The target is a WGR domain-containing protein from Auritidibacter.

Target sequence: MLTVSIIRAYFCPEDSTRPTHYREAWWDEDQHEFVVHYGKVGATGVDTAEKLEDCAQAEALLSGFSQQCTEDGYQPIDPAEMEQLQITYTLRGTEPSDVESHQAQTLATLTTRELAWRGLGEADSPVLNAGAFTIAVATVHPGRSREIIPTVVKAAGVQASKVTVRKTNA

Starting minibinder: MRRRRRIRVNLSGYGVDPIIIIIVLLLLGALLADDDDDDDYTDEEIQEIAERIYEELKPIFEEIEAQ

In silico complex, binder last:
């Protein structure tokens, strides 16, 4: 069984406090393609893909991608070492409805999708605390990531007045 | 939210060193996704560029292997 793996690596020049460029690669099982996505942090970047017949070829390409990233000065960043944002979705009551639980999951999923497409970061699954879902977001650029969240809130069908975003200490 | 089109190639007929394929994919993206707005390469033109890059790299890798 092929487990989908994404390899992500960042380039942080010595004169910068933040990564400026990102690369990621994965096996796209539905399209039978090995995909490389890369660009400047904050920009949606470029997808390029090679057609593959099986997952054994994809594993070799992922290994080669990691090697090429290292040679080019890119390295992975542990999400736990990134800066953190917290999205708080306030519920109507103390327990979520089925709709609210689905919306919280959609909010987390769309946050990851929109941030990952820009090399900005990823969100964890929602955690229920009394009266709210909280979603931790690991990011290399909190300001640009914060700018994207209102679009995600609207797409998830959540009222903006129920959502707050703050930078947190990890 | 709008994404750029995925640039697709098939190099399976070229003997498949994974590093050469990775370099092709990175160079294609850099070449075609530059700040020009609408360079509309066809799929066939993209494939030809990819094959050209591969052919330029192949002798270099063959020389390394012959060491």
């Amino acid at each position: 069984m092929l487990t989908v793996s994404i390899i992500r690596a960042y380039f942080c020049p010595e004169d910068s406090t933040r990564p400026t460029h990102y690369r990621e690669a994965w096996w796209d099982e539905d399209q039978h393609e090995f995909v490389v996505h890369y660009g400047k942090v904050g920009a949606t970047g470029v997808d390029t893909a090679e057609k593959l017949e099986d997952c054994a070829q994809a594993e070799a390409l992922l290994s080669g991608f990691s090697q090429q990233c290292t040679e080019d000065g890119y390295q992975p960043i542990d999400p736990a070492e990134m800066e953190q944002l917290q999205i708080t979705y306030t519920l109507r009551g103390t327990e979520p409805s089925d709709v609210e639980s689905h919306q919280a999951q959609t909010l987390a999923t769309l946050t990851t999708r929109e941030l990952a497409w820009r090399g900005l970061g990823e969100a964890d699954s929602p955690v229920l605390n009394a009266g709210a879902f909280t979603i931790a977001v690991a990011t290399v650029h909190p300001g640009r990531s914060r700018e994207i969240i209102p679009t995600v809130v609207k797409a998830a069908g959540v009222q903006a007045s129920k959502v707050t975003v703050r930078k947190t200490n990890a | 939210m709008r994404r750029r089109r995925r640039i697709r190639v098939n190099l399976s007929g070229y003997g498949v060193d994974p590093i050469i394929i990775i370099i092709v994919l990175l160079l294609l993206g850099a070449l075609l996704a530059d700040d020009d707005d609408d360079d509309d390469y066809t799929d066939e033109e993209i494939q030809e560029i990819a094959e050209r890059i591969y052919e330029e790299l192949k002798p270099i890798f063959e020389e390394i292997e012959a060491q």

All structures and binding outcomes here are computed rather than measured.

## Mutant 1: R6W, R8V, L28R

Binder R6 forms salt bridges with target D28, E33 and D47, and binder R8 with target E33. Binder L28 grazes target Y38 and T48. Engineered into the starting design, these edits greatly loosen predicted binding. No reliable pose emerges, though removing positive charges from an acidic patch is a plausible cause.

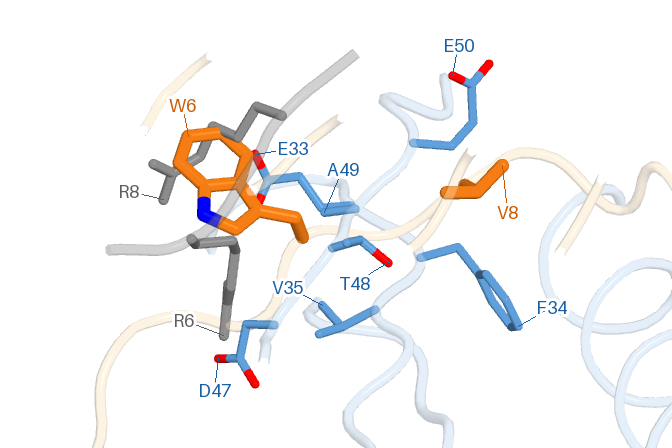
R6W and R8V, overlaid on the earlier pose near target E33 and D47, with old side chains gray, new ones orange and target residues blue. Dashes in these pictures mark polar contacts in a single prediction; a bond that most other predictions lack is treated as absent in the text.

## Mutant 2: I19Q, A33D

Binder I19 rests against target G64 and Q67, and binder A33 against target V46. Incorporating these edits is predicted to leave affinity about the same, so they are not kept. Q19 hydrogen-bonds to target Q68 and E71, perhaps offsetting the lost packing, while D33 still touches target V46.

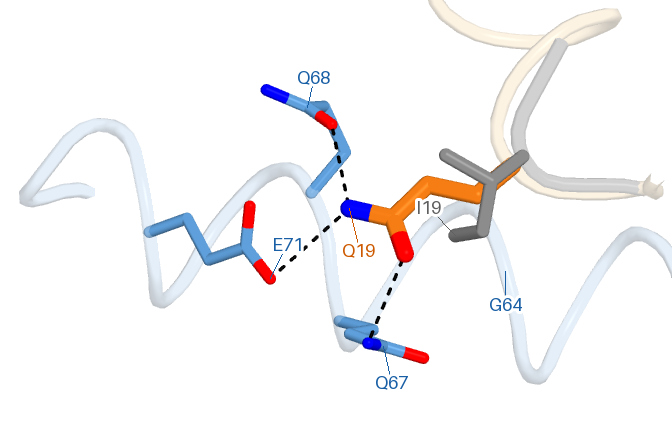
I19Q beside target G64, Q67, Q68 and E71.

## Mutant 3: R6S, G29A

Binder R6 pairs with the acidic patch, and the backbone of G29 hydrogen-bonds to target Y38. After these edits, the modelled binder holds on more loosely than the running best does. S6 only brushes target D47, while A29 meets target Y38 and V46. The lost salt bridges probably outweigh that added packing.

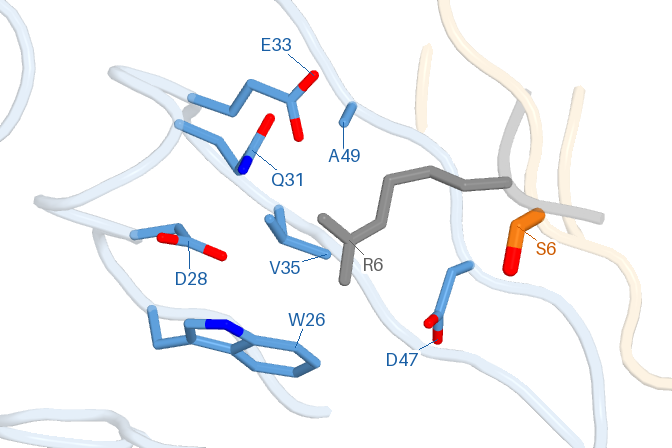
R6S among target D28, E33 and D47.

## Mutant 4: L25W, A33M

Binder L25 nestles among target F34, V36, T48, A49 and E50, while A33 touches target V46. In this variant, the predicted bond with the target is far weaker than in the running best. W25 loses target A49, and M33 adds target Y38 and G39. Binder V9 also loses its backbone hydrogen bond to target K51, suggesting that the extra bulk shifts the binder.

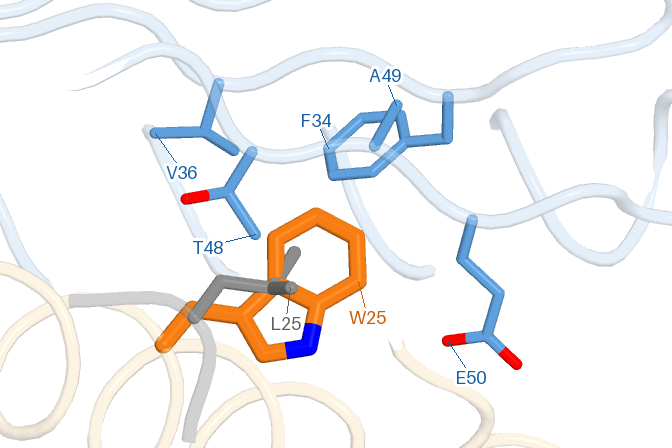
L25W against target F34, V36 and T48.

## Mutant 5: R6K, L26Y

Binder R6 spans the acidic patch, and helix residue L26 lies against target R23 and Y38. In this variant, the binder's computed hold is weaker. Y26 keeps those partners and adds target V36, but K6 bridges only to target E33. Charge alone may not replace arginine's broad, branched tip, though the tyrosine could share the blame.

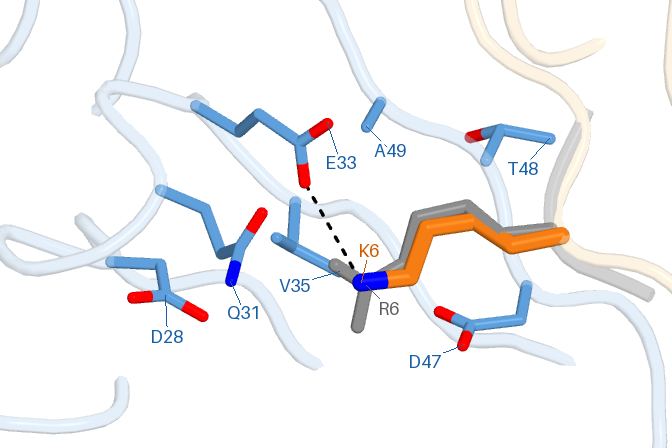
R6K near target D28, E33 and D47.

## Mutant 6: I19V, I22M

Binder I19 touches target G64 and Q67, and I22 fits among target F34, L61, G64, F65 and Q68. Engineered into the running best, the pair loosens predicted binding. V19 hardly reaches the target, and M22 trades target Q68 for V36. Poorer packing along the target's helix is the likely cost.

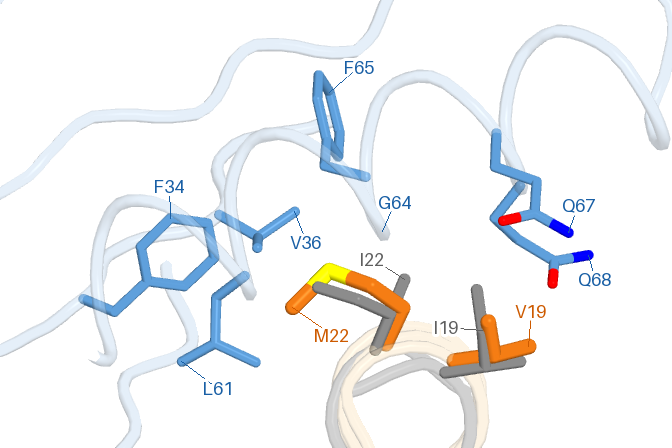
I22M and I19V beside target F34, G64, F65 and Q68.

## Mutant 7: L11K, G29T, A33F

Binder L11 contacts target E50, while binder G29 and A33 meet target Y38 and V46 respectively. Incorporating these edits is expected to reduce affinity sharply. The mutant cannot be placed with confidence, so contacts offer no explanation.

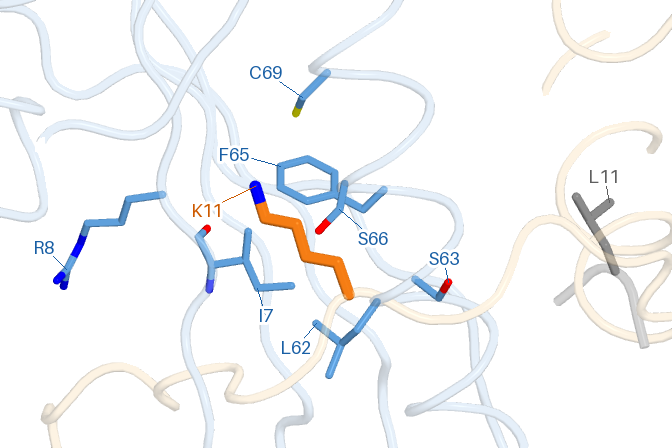
L11K overlaid on the earlier pose, with target L62, F65 and S66 drawn.

## Mutant 8: V16I, L25I, L27F

Binder V16 has no steady partner, L25 sits on the target strands around F34 and T48, and binder L27 skims target Y38. After these edits, the modelled binder holds on about as tightly as the running best, which stays in place. I25 packs against only target V36 and T48, and binder I16 and F27 make no lasting contact. A similarly sized aliphatic residue seems tolerable at position 25 in this setting.

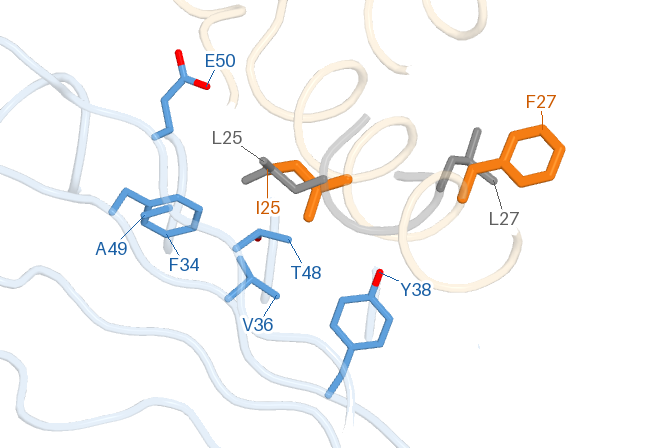
L25I and L27F near target V36, Y38 and T48.

## Mutant 9: R4L, I22H

Binder R4 just reaches target G45, and I22 occupies the hydrophobic patch of target F34, L61 and F65. In this variant, the predicted bond is far weaker than in the running best. L4 picks up target H37, T44 and D47. H22 hydrogen-bonds to the backbone of target G64 but loses target L61. A polar ring probably suits this greasy site poorly, although R4L may contribute.

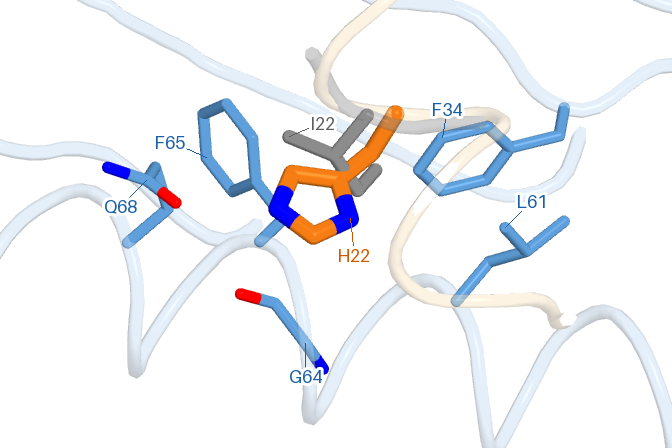
I22H among target F34, L61, G64 and F65.

## Mutant 10: R6H, L26E, A33I

Binder R6 engages the acidic patch, L26 touches target R23 and Y38, and binder A33 touches target V46. In this variant, the binder's computed hold is much weaker. There is no dependable pose to inspect, but losing the arginine and putting a charge on the helix's nonpolar face could both hurt.

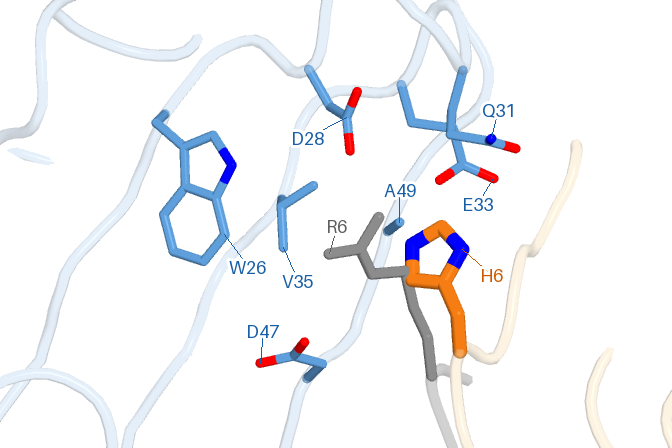
R6H overlaid on the earlier pose beside target D28, E33 and D47.

## Mutant 11: R6E, L25M, L26F

Binder R6 bridges to the target's acids, while L25 and L26 cover a surface including target F34, V36 and Y38. Engineered into the running best, these edits loosen predicted binding dramatically. M25 preserves the leucine's packing and F26 adds target V36 and F65, but binder E6 sits close to the like charge of target D47. Repulsion in place of salt bridges is the likeliest cause.

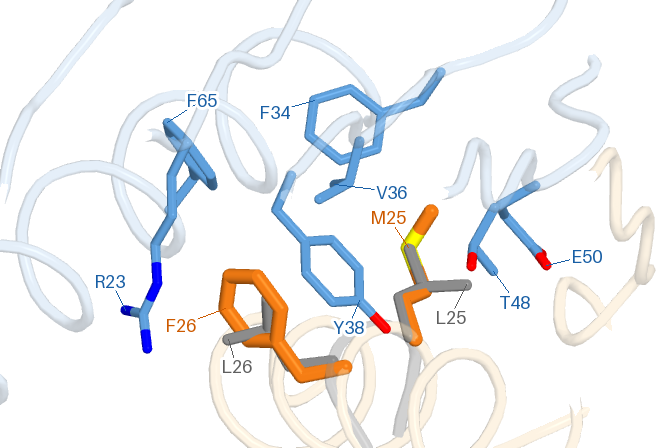
L25M and L26F against target F34, V36, Y38 and F65.

## Mutant 12: N10K, L27M, L28N

Binder N10 leans on target K51, while binder L27 and L28 only graze the surface around target Y38. Incorporating these edits is predicted to reduce affinity greatly. K10 hydrogen-bonds to the backbone of target K51, the other new residues find no steady partner, and binder L25 loses packing against target T48 and A49. The helix may sit less well, but these changes hardly explain so large a drop.

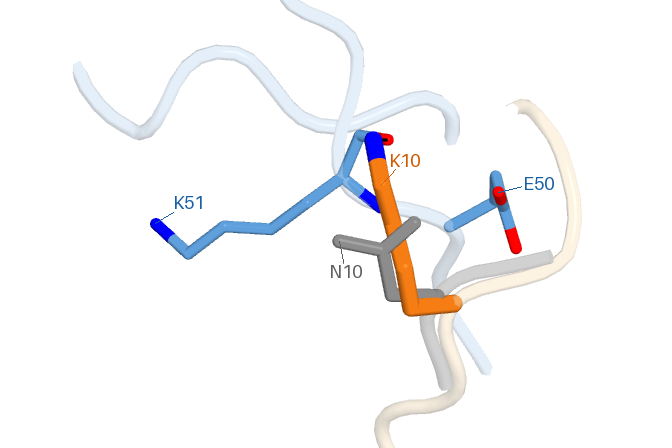
N10K beside target E50 and K51.

## Mutant 13: D34Q, D38Y

Binder D34, in the helix, and D38, in the following loop, have no stable contact with the target. After these edits, the modelled binder holds on more tightly, and the mutant becomes the running best. Neither new residue has a steady partner, though binder S12 gains hydrogen bonds to target E50 and K51. Shedding negative charge may help against an acidic target, but direct contacts do not explain the gain.

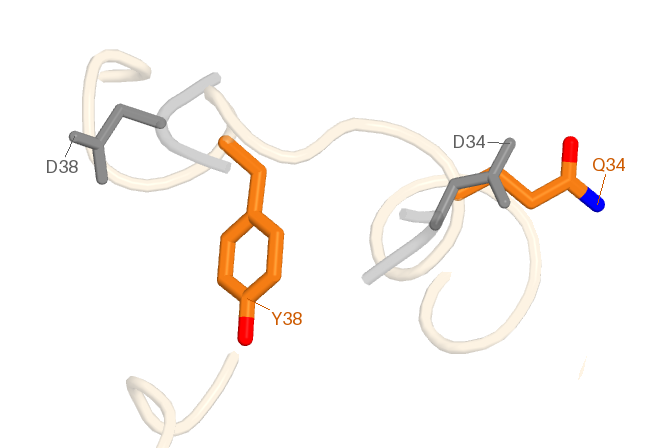
D38Y and D34Q in an overlay of both binders, with no target residue close enough to draw.

## Mutant 14: G29A, L32F

The backbone of binder G29 hydrogen-bonds to target Y38, and binder L32 has no regular contact. In this variant, the predicted bond is about as strong as in the running best, so the pair is dropped. A29 packs against target Y38 and V46, and F32 against target V46. Lost hydrogen bonds from the binder's backbone to target Y38 may cancel the benefit.

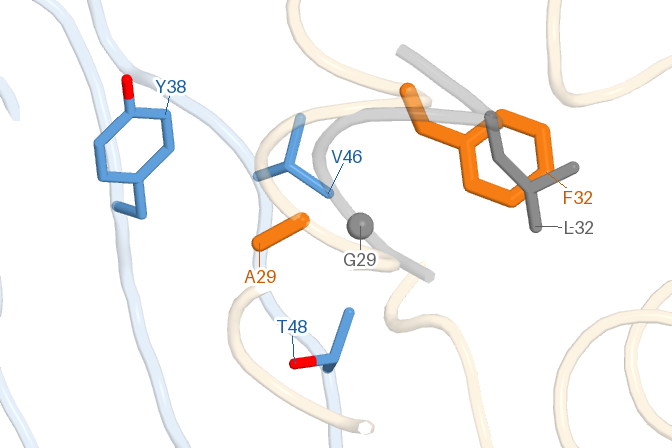
G29A and L32F near target Y38, V46 and T48.

## Mutant 15: S12M, I21V, G29A

Binder S12 hydrogen-bonds to target E50 and K51, binder I21 touches target E50 and L61, and binder G29 bonds to target Y38. In this variant, the binder's computed hold is stronger, and all three edits carry forward. M12 keeps a backbone bond to target E50 and packs against target E50 and L52. V21 retains only target E50, and A29 meets target Y38 and V46. Since earlier mutants containing G29A show no predicted gain, methionine's packing is a plausible contributor, but no edit is isolated.

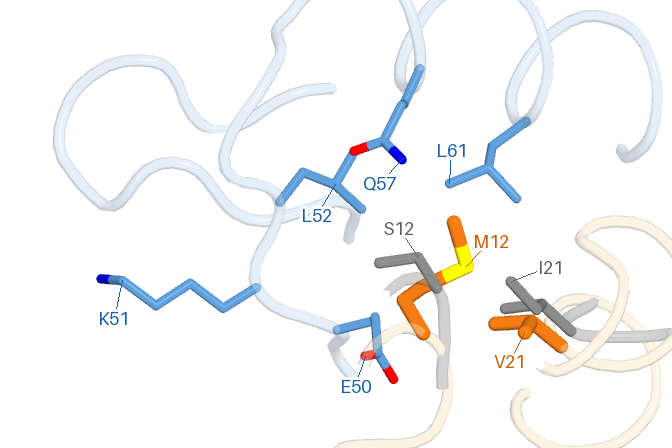
S12M and I21V beside target E50, L52 and L61.

## Mutant 16: M12S, L25I

Binder M12 lies on target E50 and L52, and binder L25 on target F34, V36, T48 and A49. Engineered into the running best, these edits loosen predicted binding and are not kept. S12 retains only the backbone bond to target E50, and I25 loses target A49 and the bond to target T48. Because L25I appears tolerable in mutant 8, losing methionine is the likelier cause, though the backgrounds differ.

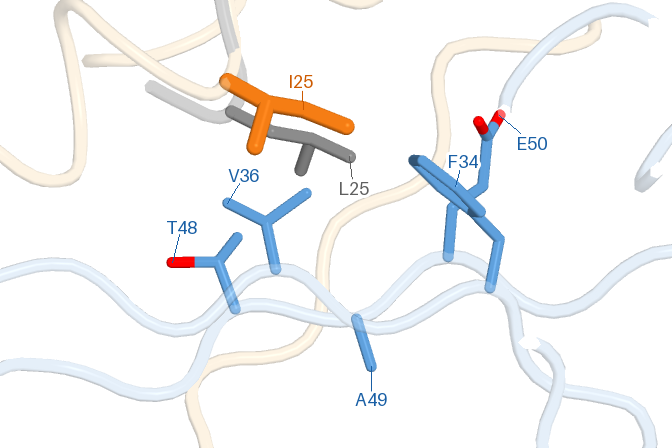
L25I against target F34, V36, T48 and A49.

## The final design and its lessons

Mutant 15 is the best overall. It carries S12M, I21V, G29A, D34Q and D38Y, and is predicted to bind far better than the start.

Final sequence: MRRRRRIRVNLMGYGVDPIIVIIVLLLLAALLAQDDDYDDYTDEEIQEIAERIYEELKPIFEEIEAQ

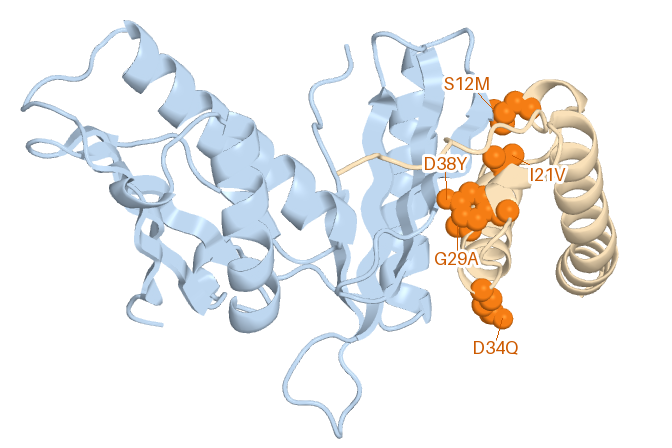
The final complex, with the target pale blue, the binder pale orange and side chains that differ from the start as orange spheres.

In the binder's loop, the predictions favor arginine at position 6, facing the target's acidic patch. Every mutant replacing it fares worse, though always alongside other edits. Binder R3 and R8 add salt bridges, the backbone of I7 and V9 pairs with a target strand, and a long nonpolar side chain at 12 reaches target L52.

On the binder's helix, they favor medium-sized aliphatic residues: I22 against target F34, L61 and F65, and leucines at 25 and 26 around target V36. Alanine fits at 29. They also favor the joint removal of the acids at 34 and 38, and binder Y38 touches target V46 in the final model.

The changes to avoid, as far as combined edits can show, are an acid or short side chain at 6, a polar ring at 22, tryptophan at 25, a charge at 26 and large hydrophobic residues at 33.